# Designing a minibinder for a Paenibacillus transposase

A tryptophan juts from one helix of the target, a transposase from Paenibacillus, offering a broad aromatic face among many charged and polar neighbours. The starting design is a minibinder of 94 residues in three helices.

Target sequence, possibly a single domain of the protein: MKNHIRVNGRLLQTNKKFSALKLRQKEWIASLLRSKTISLMLEHQRQLKRPEREWILQETLFAIEQKGIWIPDCEVSRYYDSKVQQYYKSFYKQQALSEDNSSSN

Starting design: QRSFAEFLEQILRQSGSSRRARRRALREYAERLASRIARLRLAQREYYREQRAARRRGASRAAEEREEALYRAYERRLAQLRRIFAHVQELLRQ

In silico complex, binder last:
């Protein structure tokens, strides 16, 4: 209990960094961004454009609030921007493998 | 799923009991909402431009329907955020 951040009556932190989140919280937010991004790319069959990425960010920020996790929006946005290219690469790699399997049949 | 009132009450409870701390938390949340609204409006405008360009190129009806659905989703979220923002501003006036 002594390392938990239950701070009764304190002001919400406005300078909290993404790296200061608990590991489970970081992993949950990361998985949410990844799954939403890949899911929407599968629906559109292409990379996402900036408006679609902004939509995913807003949906993720809403989910974070519902969980009661306090983190500034800009920290989540910065994290997402740093990861989106990895999500694109993963999507295209998966698509390439699917096309090869279909062709070899 | 939490209601907006429950989430806002949690923010206020965590900020403490003093009027000064409560108002600071409300102002900080209002600034966050304003930023979200501004970003969504820019994204929606960009998306609308892309929709018009795609229609000129003869995008399929299925593609158009998907894009129109997302545009309406933007409108719904903007309306929601604006209502929440107005509520927070009213609380700040009290």
């Amino acid at each position: 209990m002594k390392n938990h951040i239950r701070v009764n009556g304190r002001l919400l932190q406005t300078n909290k960094k993404f790296s200061a989140l608990k590991l489970r919280q970081k992993e949950w937010i990361a998985s949410l961004l990844r799954s939403k991004t890949i899911s929407l790319m599968l629906e559109h069959q292409r990379q996402l454009k900036r408006p679609e990425r902004e939509w995913i960010l807003q949906e993720t920020l809403f989910a974070i609030e519902q969980k009661g996790i306090w983190i500034p929006d800009c920290e989540v946005s910065r994290y997402y921007d740093s990861k989106v290219q990895q999500y694109y690469k993963s999507f295209y790699k998966q698509q390439a493998l699917s096309e090869d399997n279909s062709s070899s049949n | 799923q939490r209601s907006f009132a429950e989430f806002l009450e949690q923010i206020l409870r965590q900020s403490g009991s003093s009027r000064r701390a409560r108002r600071r938390a409300l102002r900080e949340y209002a600034e966050r909402l304003a930023s979200r609204i501004a970003r969504l409006r820019l994204a929606q405008r960009e998306y609308y431009r892309e929709q018009r360009a795609a229609r000129r190129r003869g995008a399929s009806r299925a593609a158009e329907e998907r894009e129109e659905a997302l545009y309406r989703a933007y409108e719904r979220r903007l309306a929601q955020l604006r209502r929440i923002f107005a509520h927070v501003q009213e609380l700040l006036r009290q």

Every structure and binding outcome here is computed, not measured. Each round mutates the incumbent, the best design so far, and mutations carry forward only when the variant replaces it.

## Round 1

What does F4→Y, in the binder's first helix, do?

Prediction: Affinity holds about level, and the mutation is not kept. F4 has no consistent partner, whereas tyrosine rests against target F62 and hydrogen-bonds to target E65. A surface hydrogen bond replaces bonds to water, which may explain why it brings no net gain.

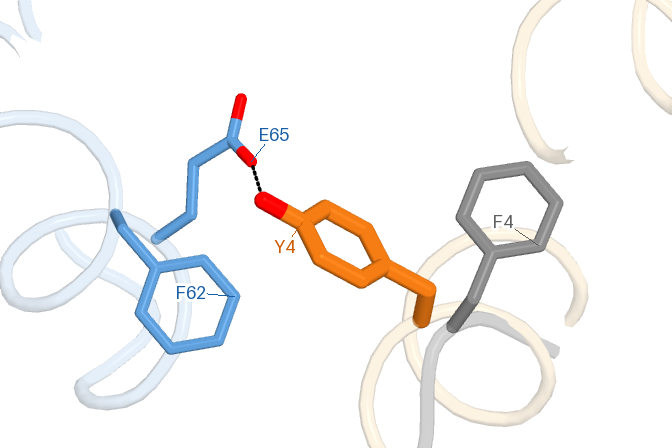
F4→Y beside target F62 and E65, with the old side chain gray, the new one orange and target residues blue. Dashes in these pictures mark polar contacts in a single prediction; the description keeps to bonds found in a majority of the models.

## Round 2

How does the binder fare with Q1→N at its N-terminus and E50→L in helix 2?

Prediction: Expected binding is much the same, so the incumbent stays. Leucine keeps the glutamate's contact with target K49 and adds target P51, while binder Y47 gains a hydrogen bond to target E52. At the terminus, position 1 stops grazing target Q66, and binder R2 loses its backbone hydrogen bond to that residue. The gains and losses may cancel.

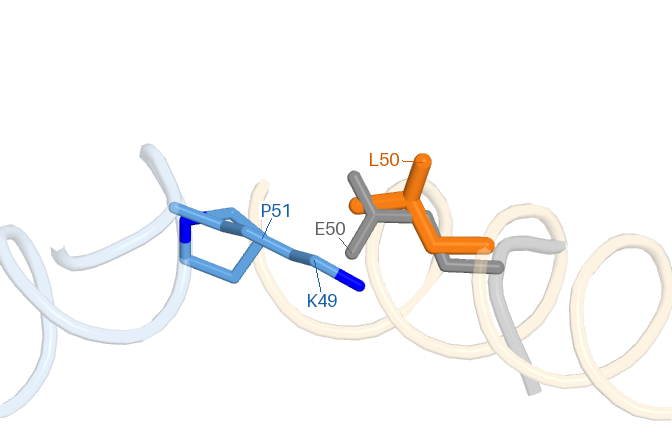
E50→L with target K49 and P51.

## Round 3

What follows from A43→K in helix 2?

Prediction: Affinity falls sharply, and the mutation is discarded. The alanine lies against target P51 and E54; with lysine, the binder cannot be placed reliably. A methyl group probably fits where the helices approach closely, while a long, charged side chain would crowd them apart.

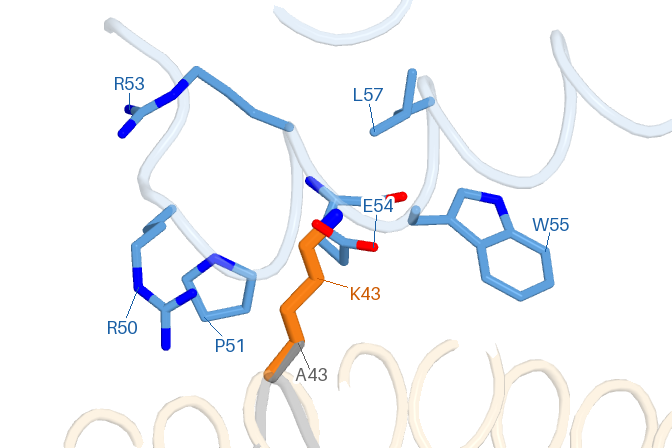
A43→K laid onto the earlier design's pose, near target P51, E54 and W55.

## Round 4

What happens when helix 2 takes both Y29→D and R32→K?

Prediction: This is expected to be a far weaker binder, and neither mutation is kept. In the incumbent, Y29 hydrogen-bonds to target E65, and R32 touches target W70 and forms a salt bridge with target D73. The variant's position on the target is uncertain. Aspartate lacks tyrosine's reach and might be repelled by this acidic patch, but this round alone cannot separate the mutations.

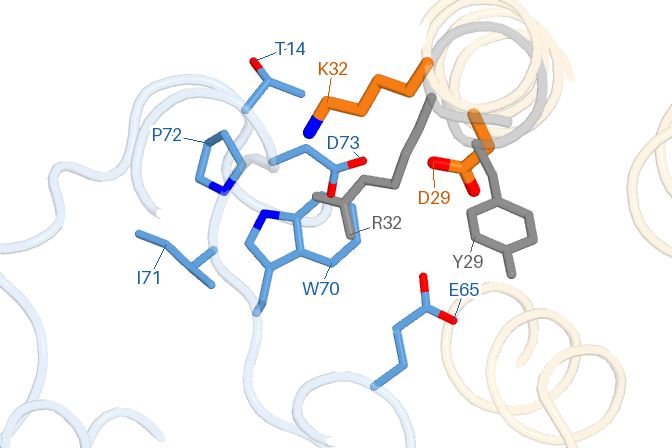
Y29→D and R32→K laid onto the earlier design's pose, near target E65, W70 and D73.

## Round 5

What is the effect of Y74→F in helix 3?

Prediction: Affinity rises, and this variant becomes the incumbent. Both rings lie against target P51 and W55, but phenylalanine gives up the tyrosine's hydrogen bond to the P51 backbone. That bond may not have repaid the cost of pulling a hydroxyl out of water into a largely nonpolar spot.

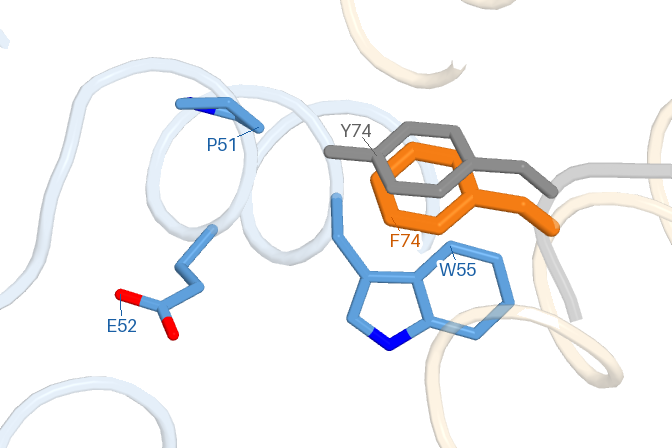
Y74→F with target P51, E52 and W55.

## Round 6

What comes of R2→M in the N-terminal loop together with S15→A in helix 1?

Prediction: The pair is expected to help, and both join F74 in the new incumbent. R2 has no stable contact in the previous incumbent, whereas methionine nestles against target Q66 and G68, and its backbone hydrogen-bonds to that of Q66. Binder F7 also reaches target W70, though binder F4 leaves target E65. Position 15 only skims target N8 in either form. A flexible, uncharged side chain plausibly suits the end of this target helix, but neither mutation is tested alone.

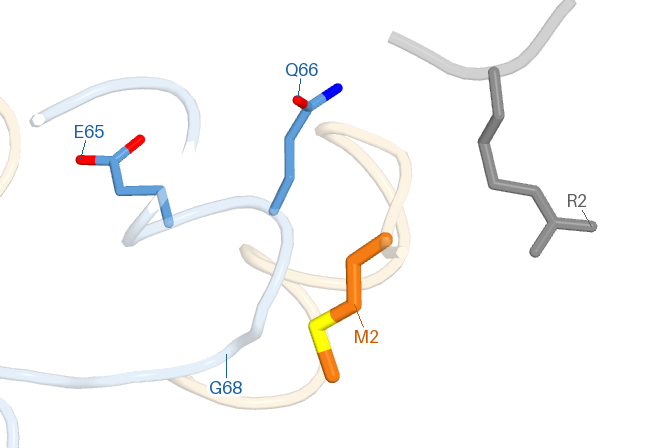
R2→M near target E65, Q66 and G68, with the old binder laid onto the new pose.

## Round 7

How do Q1→N at the N-terminus and L40→F in helix 2 affect binding?

Prediction: Affinity falls, so the incumbent stands. Position 1 touches target Q66 either way. Phenylalanine keeps the leucine's contact with target Q58 and adds target W55, but binder R36 loses its backbone hydrogen bond to Q58. The larger ring may disturb the fit between the helices, although its effect is not isolated.

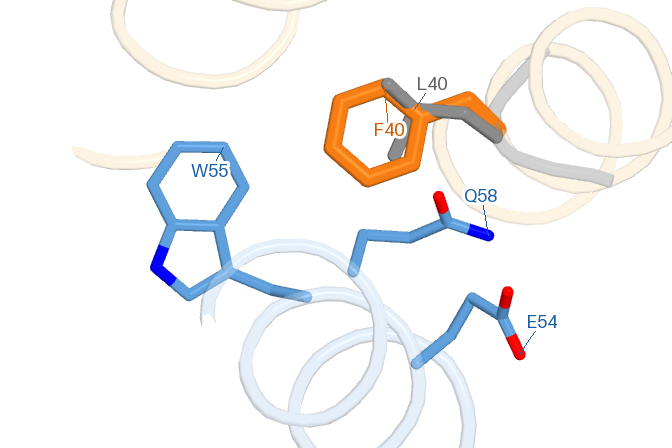
L40→F with target E54, W55 and Q58.

## Round 8

What do S35→W in helix 2 and A73→R in helix 3 do together?

Prediction: They are expected to hurt, and both are dropped. Tryptophan meets target D73, where serine had no lasting contact, and arginine leans on target W55 as alanine did. Elsewhere, binder Q1 leaves target Q66, and binder E67 comes near the similarly charged target E52. The added bulk may shift the binder unfavorably.

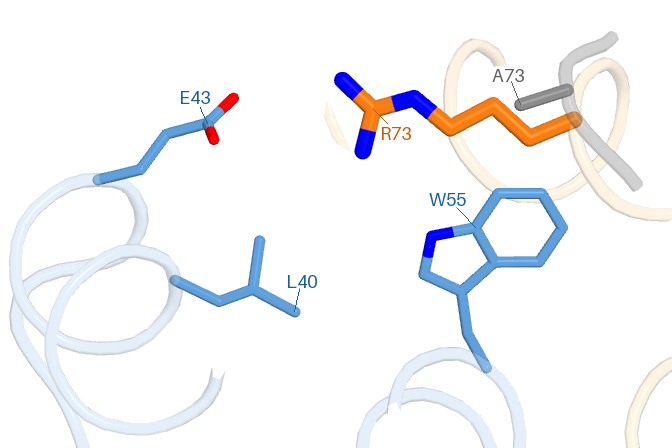
A73→R with target L40, E43 and W55.

## Round 9

And what does S35→W do alone?

Prediction: The variant is expected to be a weaker binder, so serine stays. Neither residue holds a contact with the target here. Binder E50 gains a salt bridge to target K49, but binder M2 and F7 part from target G68 and W70, respectively. The tryptophan seems to act indirectly, and could be enough to explain round 8.

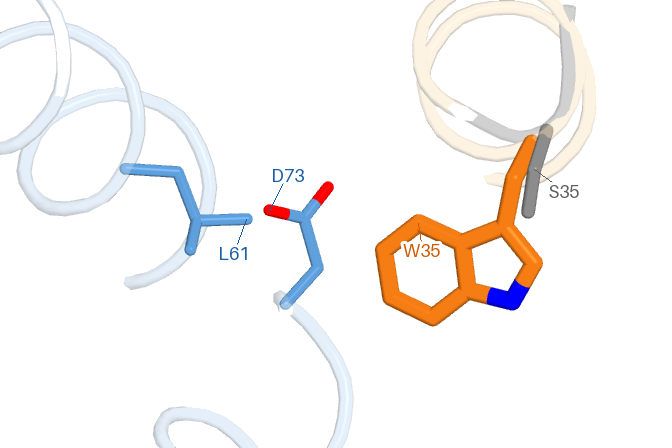
S35→W with target L61 and D73.

## Round 10

What does R32→K, in helix 2, do by itself?

Prediction: Affinity is essentially unchanged, and arginine is retained. Lysine preserves the salt bridge to target D73 and the hydrogen bond to the backbone of target I71, and also touches target W70. Either positive residue seems to serve. This points to Y29→D as the likelier cause in round 4, though the incumbent has since changed.

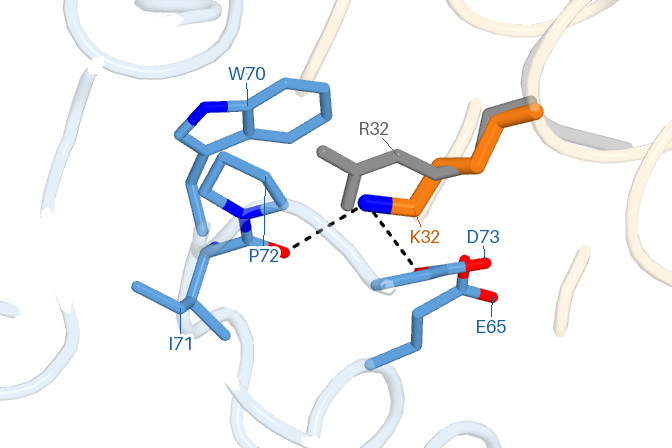
R32→K with target W70, I71 and D73.

## Round 11

How does the design respond to I11→L in helix 1 and R36→E in helix 2?

Prediction: Affinity falls steeply, and the pair is rejected. Binder I11 only brushes target L11, but binder R36 forms salt bridges with target E65 and D73 and lies against target Q58. No dependable binding arrangement emerges for the variant. Placing a negative charge between acidic residues is the likely cause, although it is not tested separately.

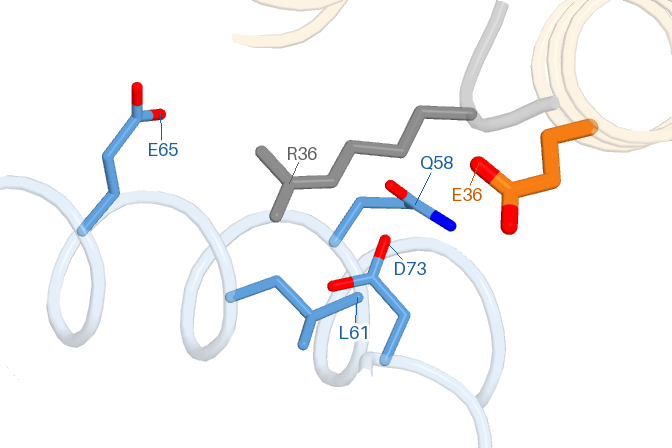
R36→E with target Q58, L61, E65 and D73.

## Round 12

What results from Y47→N in helix 2?

Prediction: Binding stays comparable, and the incumbent remains. Tyrosine covers target P51 and E52, while the smaller asparagine reaches only P51. Binder R66 gains a hydrogen bond to target H44, as binder M2 and R36 lose their backbone hydrogen bonds to the target. The aromatic ring appears dispensable here.

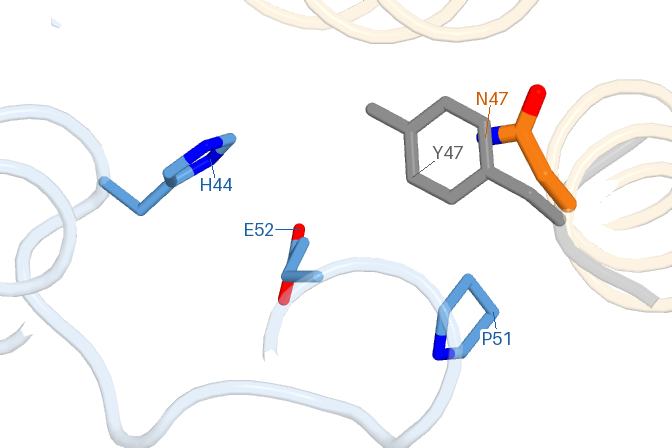
Y47→N with target H44, P51 and E52.

## Round 13

What about L42→D in helix 2 with L70→T in helix 3?

Prediction: The pair is expected neither to help nor to hurt, and is not adopted. Position 42 sits at the fringe of target R50 in both forms. The shorter threonine loses the leucine's contact with target W55, suggesting that this part of the packing contributes little.

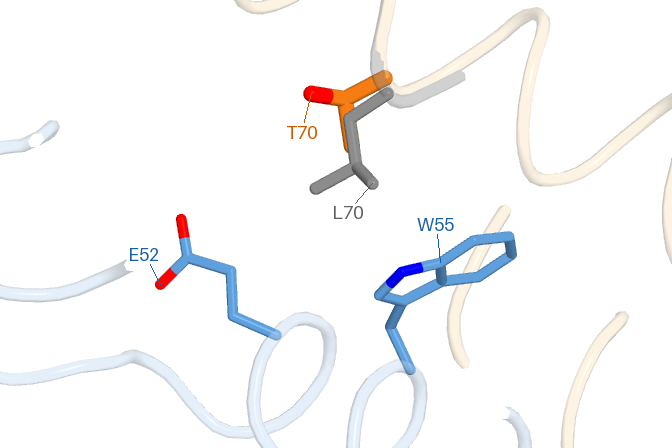
L70→T with target E52 and W55.

## Round 14

Where do F7→M in helix 1 and R66→Q in helix 3 leave the design?

Prediction: Affinity is about even, so neither carries forward. Methionine stays against target E65 but exchanges target G68 and W70 for Q66. Glutamine hydrogen-bonds to the backbone of target E43, a residue the arginine rested against. Binder M2 loses target G68, and binder R32 its hydrogen bond to target I71. These regions seem to tolerate alternative contacts.

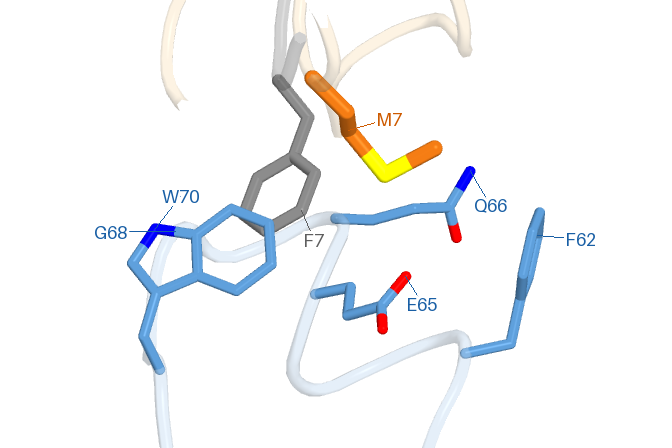
F7→M with target E65, Q66, G68 and W70.

## Round 15

What is the outcome of E46→D in helix 2 plus F74→I in helix 3?

Prediction: The variant is expected to bind about as well, and the incumbent holds. Aspartate keeps the salt bridge with target R50, and isoleucine stays against target W55. Both lose target P51, while binder F4 picks up target F62. Preserving the charge at one position and the nonpolar character at the other may suffice.

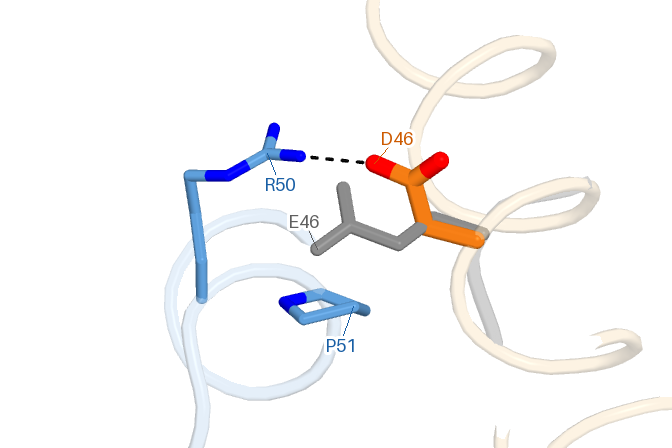
E46→D with target R50 and P51.

## Round 16

How does F7→I, in helix 1, compare?

Prediction: Affinity remains similar, and phenylalanine is kept. Isoleucine still meets target E65 and W70, trading target G68 for Q66. Among other shifts, binder E28 gains a salt bridge to target R10, and binder M2 loses target G68. Together with round 14, this suggests that position 7 accepts several hydrophobic shapes.

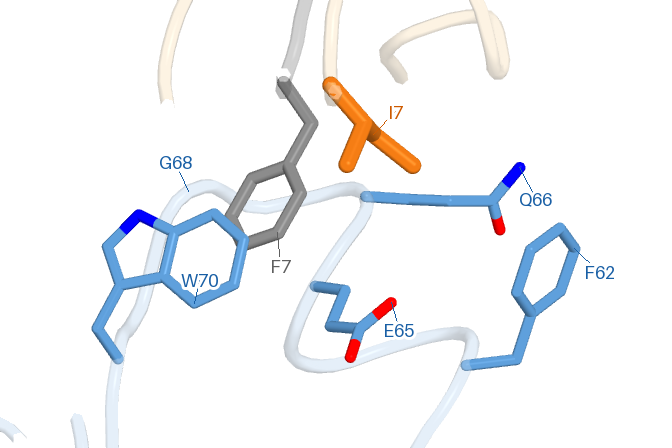
F7→I with target E65, Q66, G68 and W70.

## What the target wants

The best design by predicted affinity is the incumbent from round 6, carrying R2→M, S15→A and Y74→F.

Final design: QMSFAEFLEQILRQAGSSRRARRRALREYAERLASRIARLRLAQREYYREQRAARRRGASRAAEEREEALYRAFERRLAQLRRIFAHVQELLRQ

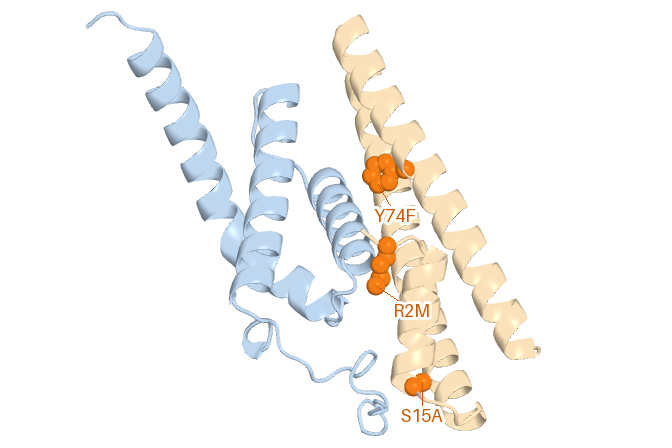
The final complex, with the target pale blue, the binder pale orange and the side chains from R2→M, S15→A and Y74→F as orange spheres.

The predictions favor positive charge from helix 2 facing the acidic patch of target E65 and D73: arginine at binder position 36, and arginine or lysine at 32, with Y29 alongside as a hydrogen-bond partner. Further along, binder R39 pairs with target E54, and an acidic residue at binder position 46 pairs with target R50.

Against target P51 and W55, they favor a small residue at binder position 43 and a nonpolar one at 74, where phenylalanine outdoes tyrosine. Near target Q66, G68 and W70, they favor methionine at binder position 2, tested only alongside A15, and accept several hydrophobic residues at 7.

They argue against lysine at binder position 43 and tryptophan at 35. On the less direct evidence of paired mutations, acidic residues at 29 or 36 and phenylalanine at 40 are also best avoided.